Mutating a minibinder against an Smr domain-containing protein

The target is an Smr domain-containing protein from Caenorhabditis remanei: MSSRKHRDQKNAGILRKCTGHDTLTVNEAYRENQRNVSKALKSLGHKTTESRGAHSQVYHCRPSHHENAHFLEMSKLHEKLKNASSSEVVQKIEMEMYEKGKKFNKSRSPPNRYDLHYLTVNAAVRYALEVVEKEKKEKKHKEILFVTGNGNRSVDGVAAIKNAILRDLGWLGYCTAIEDPSNPGVVLVKFK

The starting minibinder is: MSEFERIAQFLRENMARMPFDEVMEILYYLRRNFTEEGERAIIRELFREFVELYFERFERESQ

This is the structural model for those sequences.
Amino acid sequence: MSSRKHRDQKNAGILRKCTGHDTLTVNEAYRENQRNVSKALKSLGHKTTESRGAHSQVYHCRPSHHENAHFLEMSKLHEKLKNASSSEVVQKIEMEMYEKGKKFNKSRSPPNRYDLHYLTVNAAVRYALEVVEKEKKEKKHKEILFVTGNGNRSVDGVAAIKNAILRDLGWLGYCTAIEDPSNPGVVLVKFK
Amino acid sequence: MSEFERIAQFLRENMARMPFDEVMEILYYLRRNFTEEGERAIIRELFREFVELYFERFERESQ
Repeated sequence: MSSRKHRDQKNAGILRKCTGHDTLTVNEAYRENQRNVSKALKSLGHKTTESRGAHSQVYHCRPSHHENAHFLEMSKLHEKLKNASSSEVVQKIEMEMYEKGKKFNKSRSPPNRYDLHYLTVNAAVRYALEVVEKEKKEKKHKEILFVTGNGNRSVDGVAAIKNAILRDLGWLGYCTAIEDPSNPGVVLVKFK
Repeated sequence: MSEFERIAQFLRENMARMPFDEVMEILYYLRRNFTEEGERAIIRELFREFVELYFERFERESQ
């Protein structure tokens, strides 16, 4: 394999890991940006999640200042949960996570895409149900994307948010929810 | 009244003023323990009613 082909394969691998985009999207962005990784990263940072689930592979990229602040806030709330003495305290903390998650998504995400993977399972379910109930009424989008993560946190938490979202949205009857075939960290929800 | 019917009736009477997590725990209990199709249909209807009611109330309070 020539040294250019090896470098291109390595660079494409880096782009896939850092952005979570699929191989076709990554290769196209890399080629369109003169095979420059930095330019391709900037270009891929502006693409919508409709190009296949951007968040399942984010752990090797430098997060934005806004994402760092959000991560720190959520980490503090997770620490408070570890020390919670009653179910009432747990519910209060999870409501705060839910509210902060909504604020983060309003400022960061496309209108049909919701990042849930910093939340507890309960907070994620509550938020997902609110989103689909609102969409049922407003009918602005044919589909919603939930970034749930692929269970990167632990063996006990493997796909816990994803599985809960798939299960509970399946109860509703007016939408379907499936794992995105090209990105297991994303749940795709379609409305009738 | 059966255990299922007692719990279902309790939810009908109380879920509008109960915490979200408490209602969900009860619905999950029912789903795990009652598998007859008539029971499953009731569980789904309670769930759908609760979700609609809860988020309608929540939306008003946030305006």

Every structure and every effect on binding described here is a computational prediction, not a measurement.

Round 1. The predicted binding call for R31H, F47D and E59S is a large loss against the starting design, our first incumbent. In that design, binder Phe47 nestles against target Leu129, Trp171 and Leu172, binder Arg31 lies along target Arg167 and Trp171, and binder Glu59 has no lasting contact. The variant cannot be placed reliably on the target. Putting a charged aspartate into a hydrophobic patch is a likely cause, though the mutations are not tested separately.

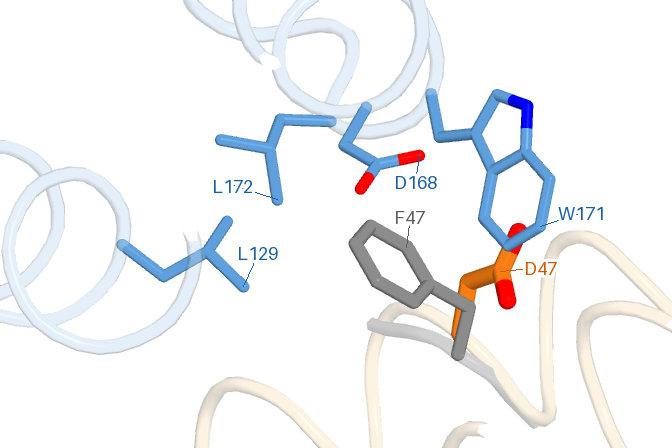
F47D is overlaid on the earlier pose near target Leu129, Trp171 and Leu172, with the old side chain gray, the new one orange and target residues blue. Dashes in these pictures mark polar contacts in a single prediction; the discussion ignores those that don't recur across predictions.

Round 2. Against the incumbent, the Y28Q, R31Y and F47V variant loses heavily on predicted affinity. Binder Tyr28 normally hydrogen-bonds to target Asp168 and leans on target Trp171, which binder Arg31 and Phe47 also touch. No dependable complex emerges for the variant. Removing the rings at positions 28 and 47 may leave gaps that a new ring at 31 cannot fill.

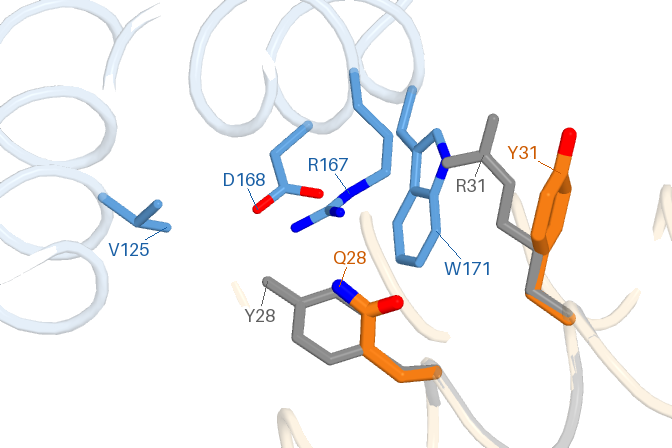
Y28Q and R31Y are overlaid on the earlier pose beside target Arg167, Asp168 and Trp171.

Round 3. Together, R48Q, V51I and E52S are predicted to be about neutral for binding, so the incumbent stays. Binder Gln48 keeps arginine's hydrogen bonds to the backbone of target Trp171 and Leu172, suggesting that these need no positive charge. Binder Ile51 meets target Leu129 and Glu133 as valine does, position 52 remains peripheral, and binder Phe58 loses contact with target Glu130.

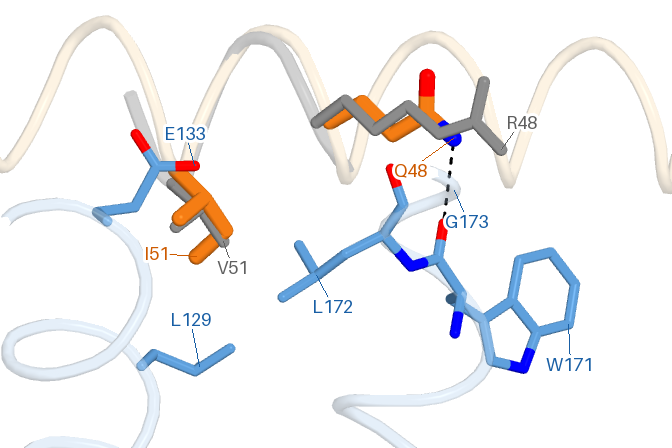
R48Q and V51I appear with target Leu129, Glu133, Trp171 and Leu172.

Round 4. With F20Q, E52G and F58Y, the binder's modelled hold on the target loosens sharply. In the incumbent, binder Phe20 rests on target Arg126 and Leu129, and binder Phe58 on target Tyr98 and Glu130. The variant's placement is too uncertain to interpret. Glutamine removes a hydrophobic ring and glycine can destabilize a helix, so either could contribute, as could the added hydroxyl at 58.

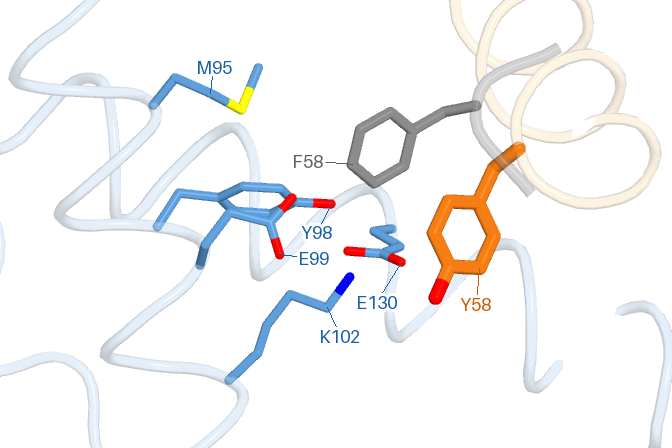
F58Y is overlaid on the earlier pose near target Met95, Tyr98 and Glu130.

Round 5. In the F20V, F47M and R48A variant, the binder's predicted hold is far weaker. Two rings that meet target Leu129 disappear at once, and alanine cannot make the side-chain hydrogen bonds of binder Arg48. With no trustworthy bound structure, the damage cannot be assigned to one site.

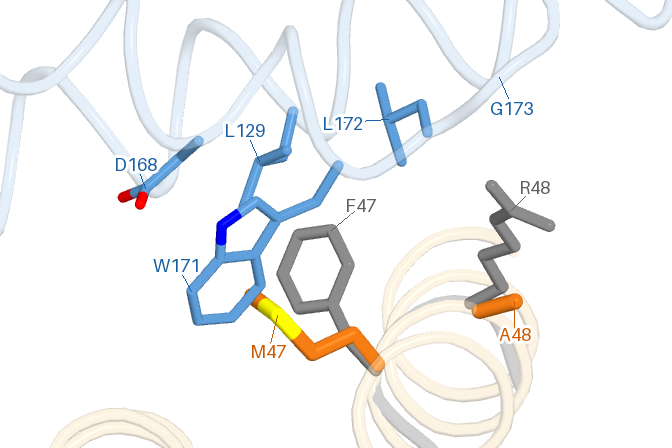
F47M and R48A are overlaid on the earlier pose beside target Leu129, Trp171 and Leu172.

Round 6. Computed against the incumbent, L27Q, R31S and E52D come out strongly negative for binding. Leu27 and Arg31, on the binder's second helix, both press against target Trp171, whereas binder Glu52 only grazes target Glu133. The variant finds no convincing position, perhaps because polar glutamine and short serine cover the broad tryptophan ring poorly.

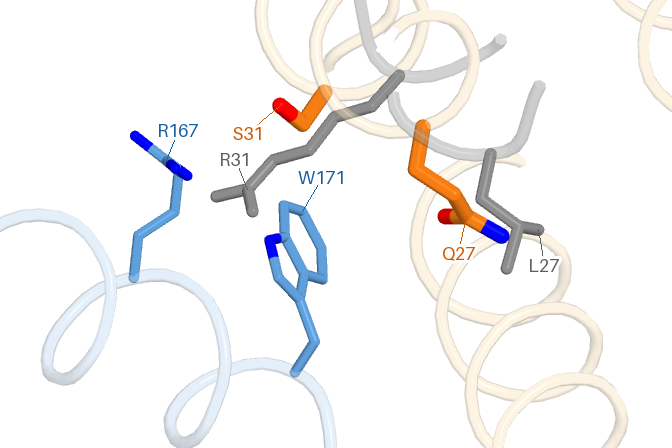
R31S and L27Q appear with target Arg167 and Trp171.

Round 7. The computed binding call for F20V alone is a large loss. Again the complex cannot be modelled with confidence, but here a single mutation is responsible. Valine is still hydrophobic, so the contact with target Arg126 and Leu129 probably depends on phenylalanine's reach and flat face. This mutation could by itself account for round 5.

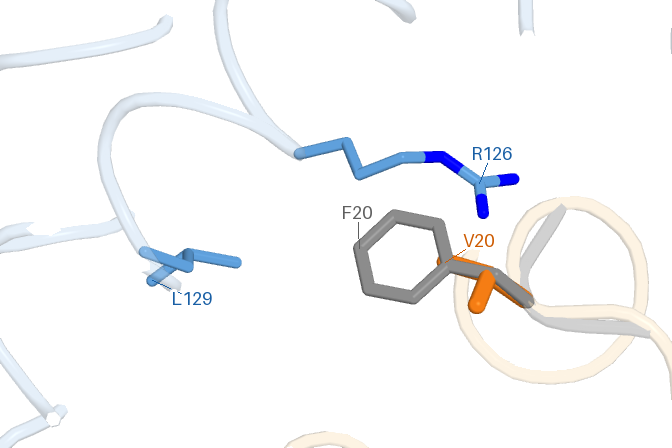
F20V is overlaid on the earlier pose next to target Arg126 and Leu129.

Round 8. Against the incumbent, the R31Q variant loses on predicted affinity. Binder Arg31 sits near the like charge of target Arg167, so neutralizing it might seem helpful. Yet Gln31 retains only the contact with target Trp171, and the binder shifts, separating its Phe55 from target Arg126 and its Phe58 from target Glu130. The nonpolar stem of arginine may be worth more than the repulsion costs.

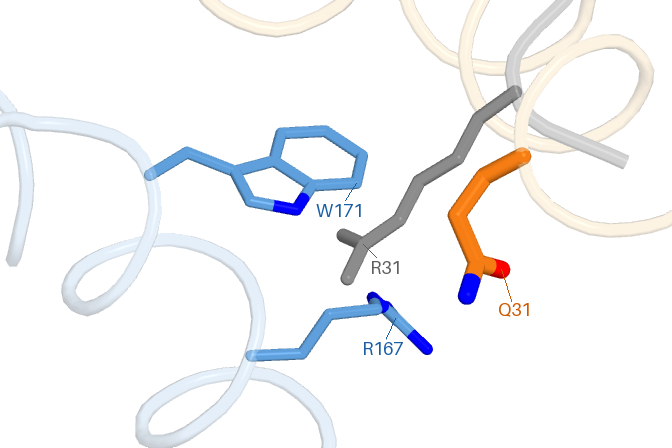
R31Q appears beside target Arg167 and Trp171.

Round 9. R40E, R48E and E52R are together predicted to benefit binding, and all three enter the new incumbent. Binder Glu48 trades arginine's hydrogen bonds to the backbone of target Trp171 and Leu172 for one to the backbone of Gly173, and lies against target Tyr174. Binder Arg52 settles onto target Glu133, replacing a like charge with an opposite one, while binder Glu40 begins to brush target Trp171. Any of these may help, and the gain survives lost packing at binder Arg31 and Phe58.

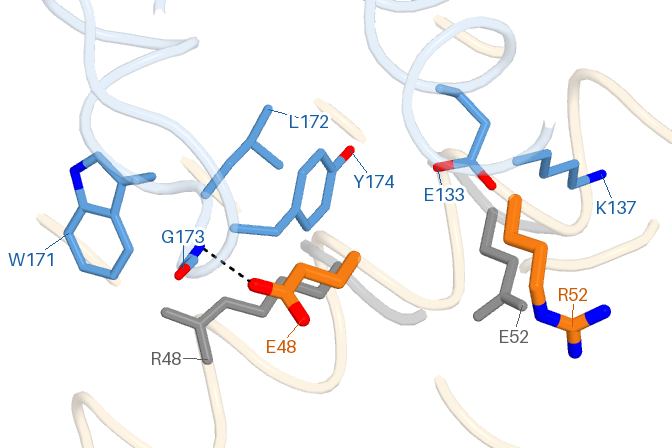
R48E and E52R appear with target Glu133, Trp171, Gly173 and Tyr174.

Round 10. With D21Y, I43E and R52Q, the binder's predicted hold loosens. Binder Tyr21 touches target Gln91, Asn122 and Arg126 and hydrogen-bonds to the Asn122 backbone, but forfeits aspartate's salt bridge to Arg126. Binder Glu43 scarcely reaches target Trp171, which isoleucine covers, and binder Gln52 largely withdraws from target Glu133. These losses apparently outweigh the new contacts, including those gained by binder Leu27 and Tyr54.

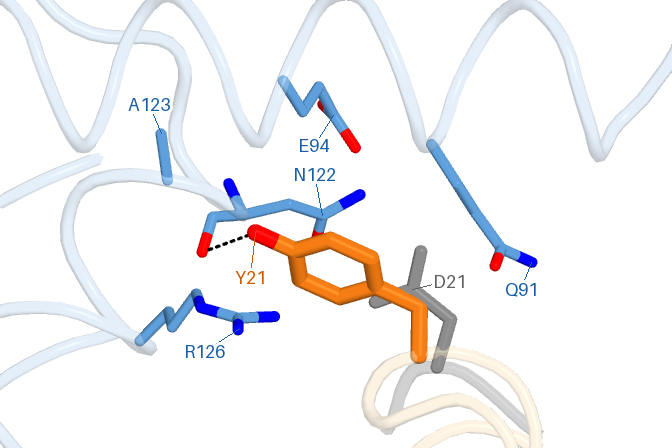
D21Y appears among target Gln91, Glu94, Asn122 and Arg126.

Round 11. In the E36S variant, the binder's modelled hold is essentially unchanged, and the mutation is not kept. Position 36 lies in a binder loop where neither side chain consistently meets the target, which probably explains the indifference.

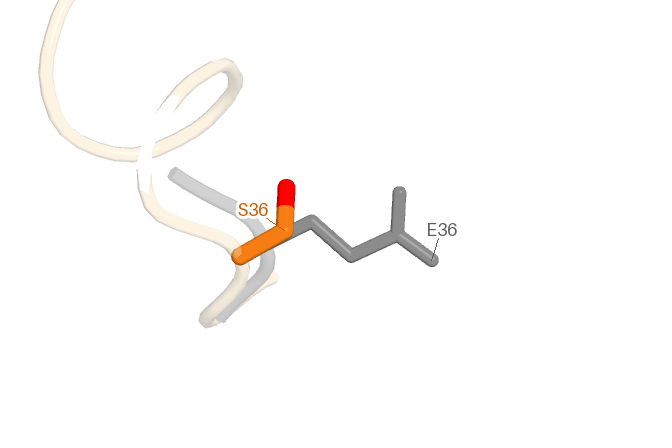
E36S is shown with no target residue near enough to draw.

Round 12. Computed against the incumbent, F58Q is positive for binding and is carried forward. Binder Phe58, near the end of the third helix, now lies against target Met95 and Tyr98, while its glutamine replacement only skims Tyr98. A polar side chain may suit this edge of the site, but the contacts do not explain the gain.

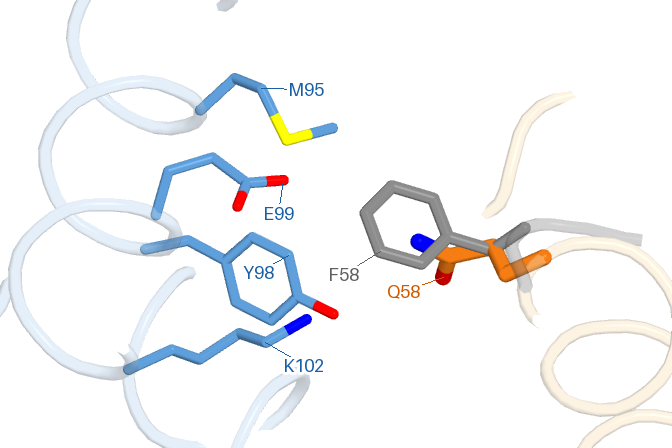
F58Q appears near target Met95, Tyr98, Glu99 and Lys102.

Round 13. The predicted binding call for E40N, Y54E and E56A is a loss. Binder Glu54 replaces tyrosine's hydrogen bond to target Arg126 with a salt bridge, but binder Asp21 loses its own bridge to that arginine. Binder positions 40 and 43 stop packing against target Trp171, and binder Ala56 gives up a faint contact with target Lys137. Although binder Gln58 gains a hydrogen bond to target Tyr98, exchanging one salt bridge for another while uncovering the tryptophan looks like a poor trade.

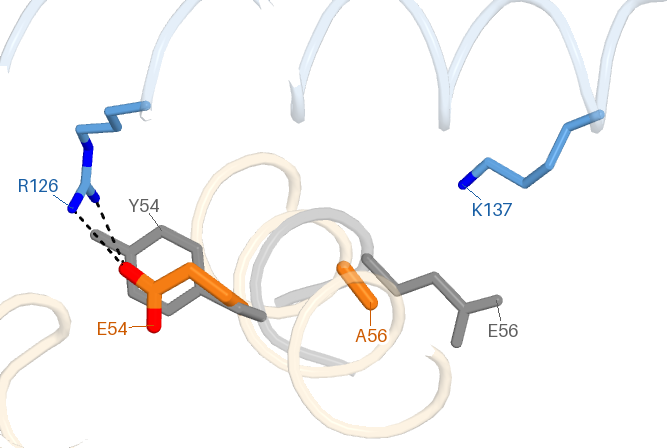
Y54E and E56A appear with target Arg126 and Lys137.

Round 14. Against the incumbent, the R31M, V51I and Y54F variant wins on predicted affinity and takes its place. Binder Met31 keeps the contact with target Trp171, shedding both the like-charge pairing with target Arg167 and a salt bridge to Asp168. Unlike glutamine in round 8, it offers a long nonpolar chain, which may suit the ring better. Binder Phe54 lies against target Arg126 instead of hydrogen-bonding to it, and binder Ile51 keeps valine's partners. Elsewhere, binder Gln58 gains hydrogen bonds to target Tyr98 and Arg126, binder Phe47 reaches target Asp168, and binder Asp21 loses its salt bridge. No one mutation can claim the gain.

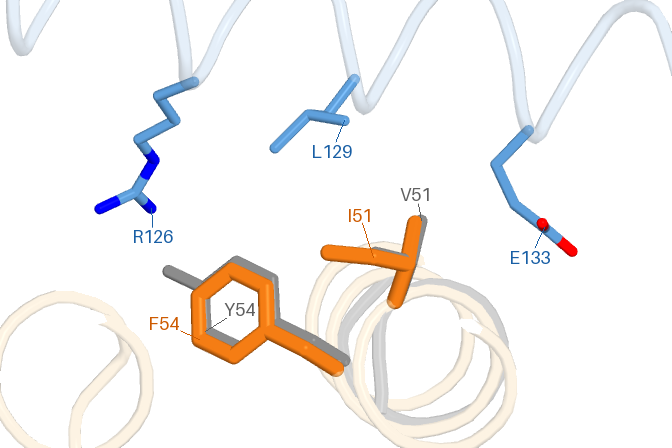
V51I and Y54F appear with target Arg126, Leu129 and Glu133.

Round 15. With M31F, E40S and F55T, the binder's computed hold loosens drastically. Binder Met31 and Glu40 both touch target Trp171 in the incumbent, and binder Phe55 spans target Arg126, Leu129 and Glu130. The variant yields no reliable complex. Serine and threonine may be too short to preserve those contacts, and a rigid ring at 31 may fit less easily than flexible methionine.

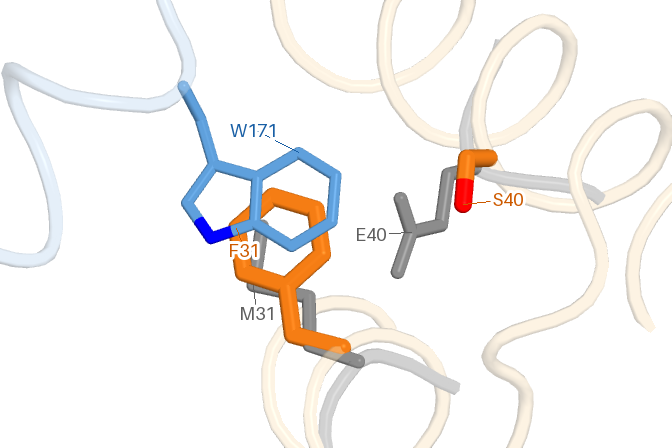
M31F and E40S are overlaid on the earlier pose beside target Trp171.

The best design is the incumbent from round 14, which is predicted to bind far better than the start, with a confidently modelled interface. It carries R31M, R40E, R48E, V51I, E52R, Y54F and F58Q.

Its sequence is: MSEFERIAQFLRENMARMPFDEVMEILYYLMRNFTEEGEEAIIRELFEEFIRLFFERQERESQ

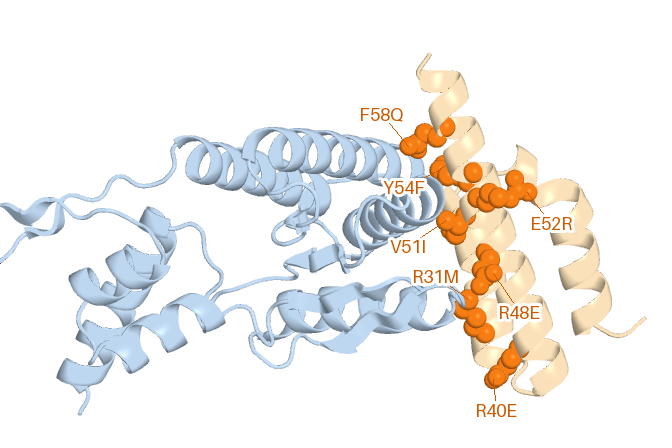
The final complex shows the target in pale blue and the binder in pale orange, with side chains that differ from the start as orange spheres.

The predictions favor a binder that covers two neighboring patches. Target Trp171 is surrounded by binder Met31, Glu40, Ile43, Arg44 and Phe47, with binder Tyr28 hydrogen-bonding to nearby target Asp168. Here an aromatic ring at 47 and substantial nonpolar surface at 31 and 43 appear to suit best. Target Arg126 and Leu129 are covered by binder Phe20, Ile51, Phe54 and Phe55. The evidence for a large ring is clearest at 20, while 51 accepts valine or isoleucine.

Around that core, the favored side chains are long and polar. Binder Glu48 meets the backbone of target Gly173, binder Arg52 faces target Glu133, binder Glu56 pairs with target Lys137, and binder Gln58 hydrogen-bonds to target Tyr98, Arg126 and Glu130. The predictions argue against valine at binder position 20 and glutamine at 31. On the less direct evidence of combined mutations, they also discourage removing the rings at 28, 47, 54 and 55, or replacing hydrophobic contacts to target Trp171 with short polar or acidic side chains.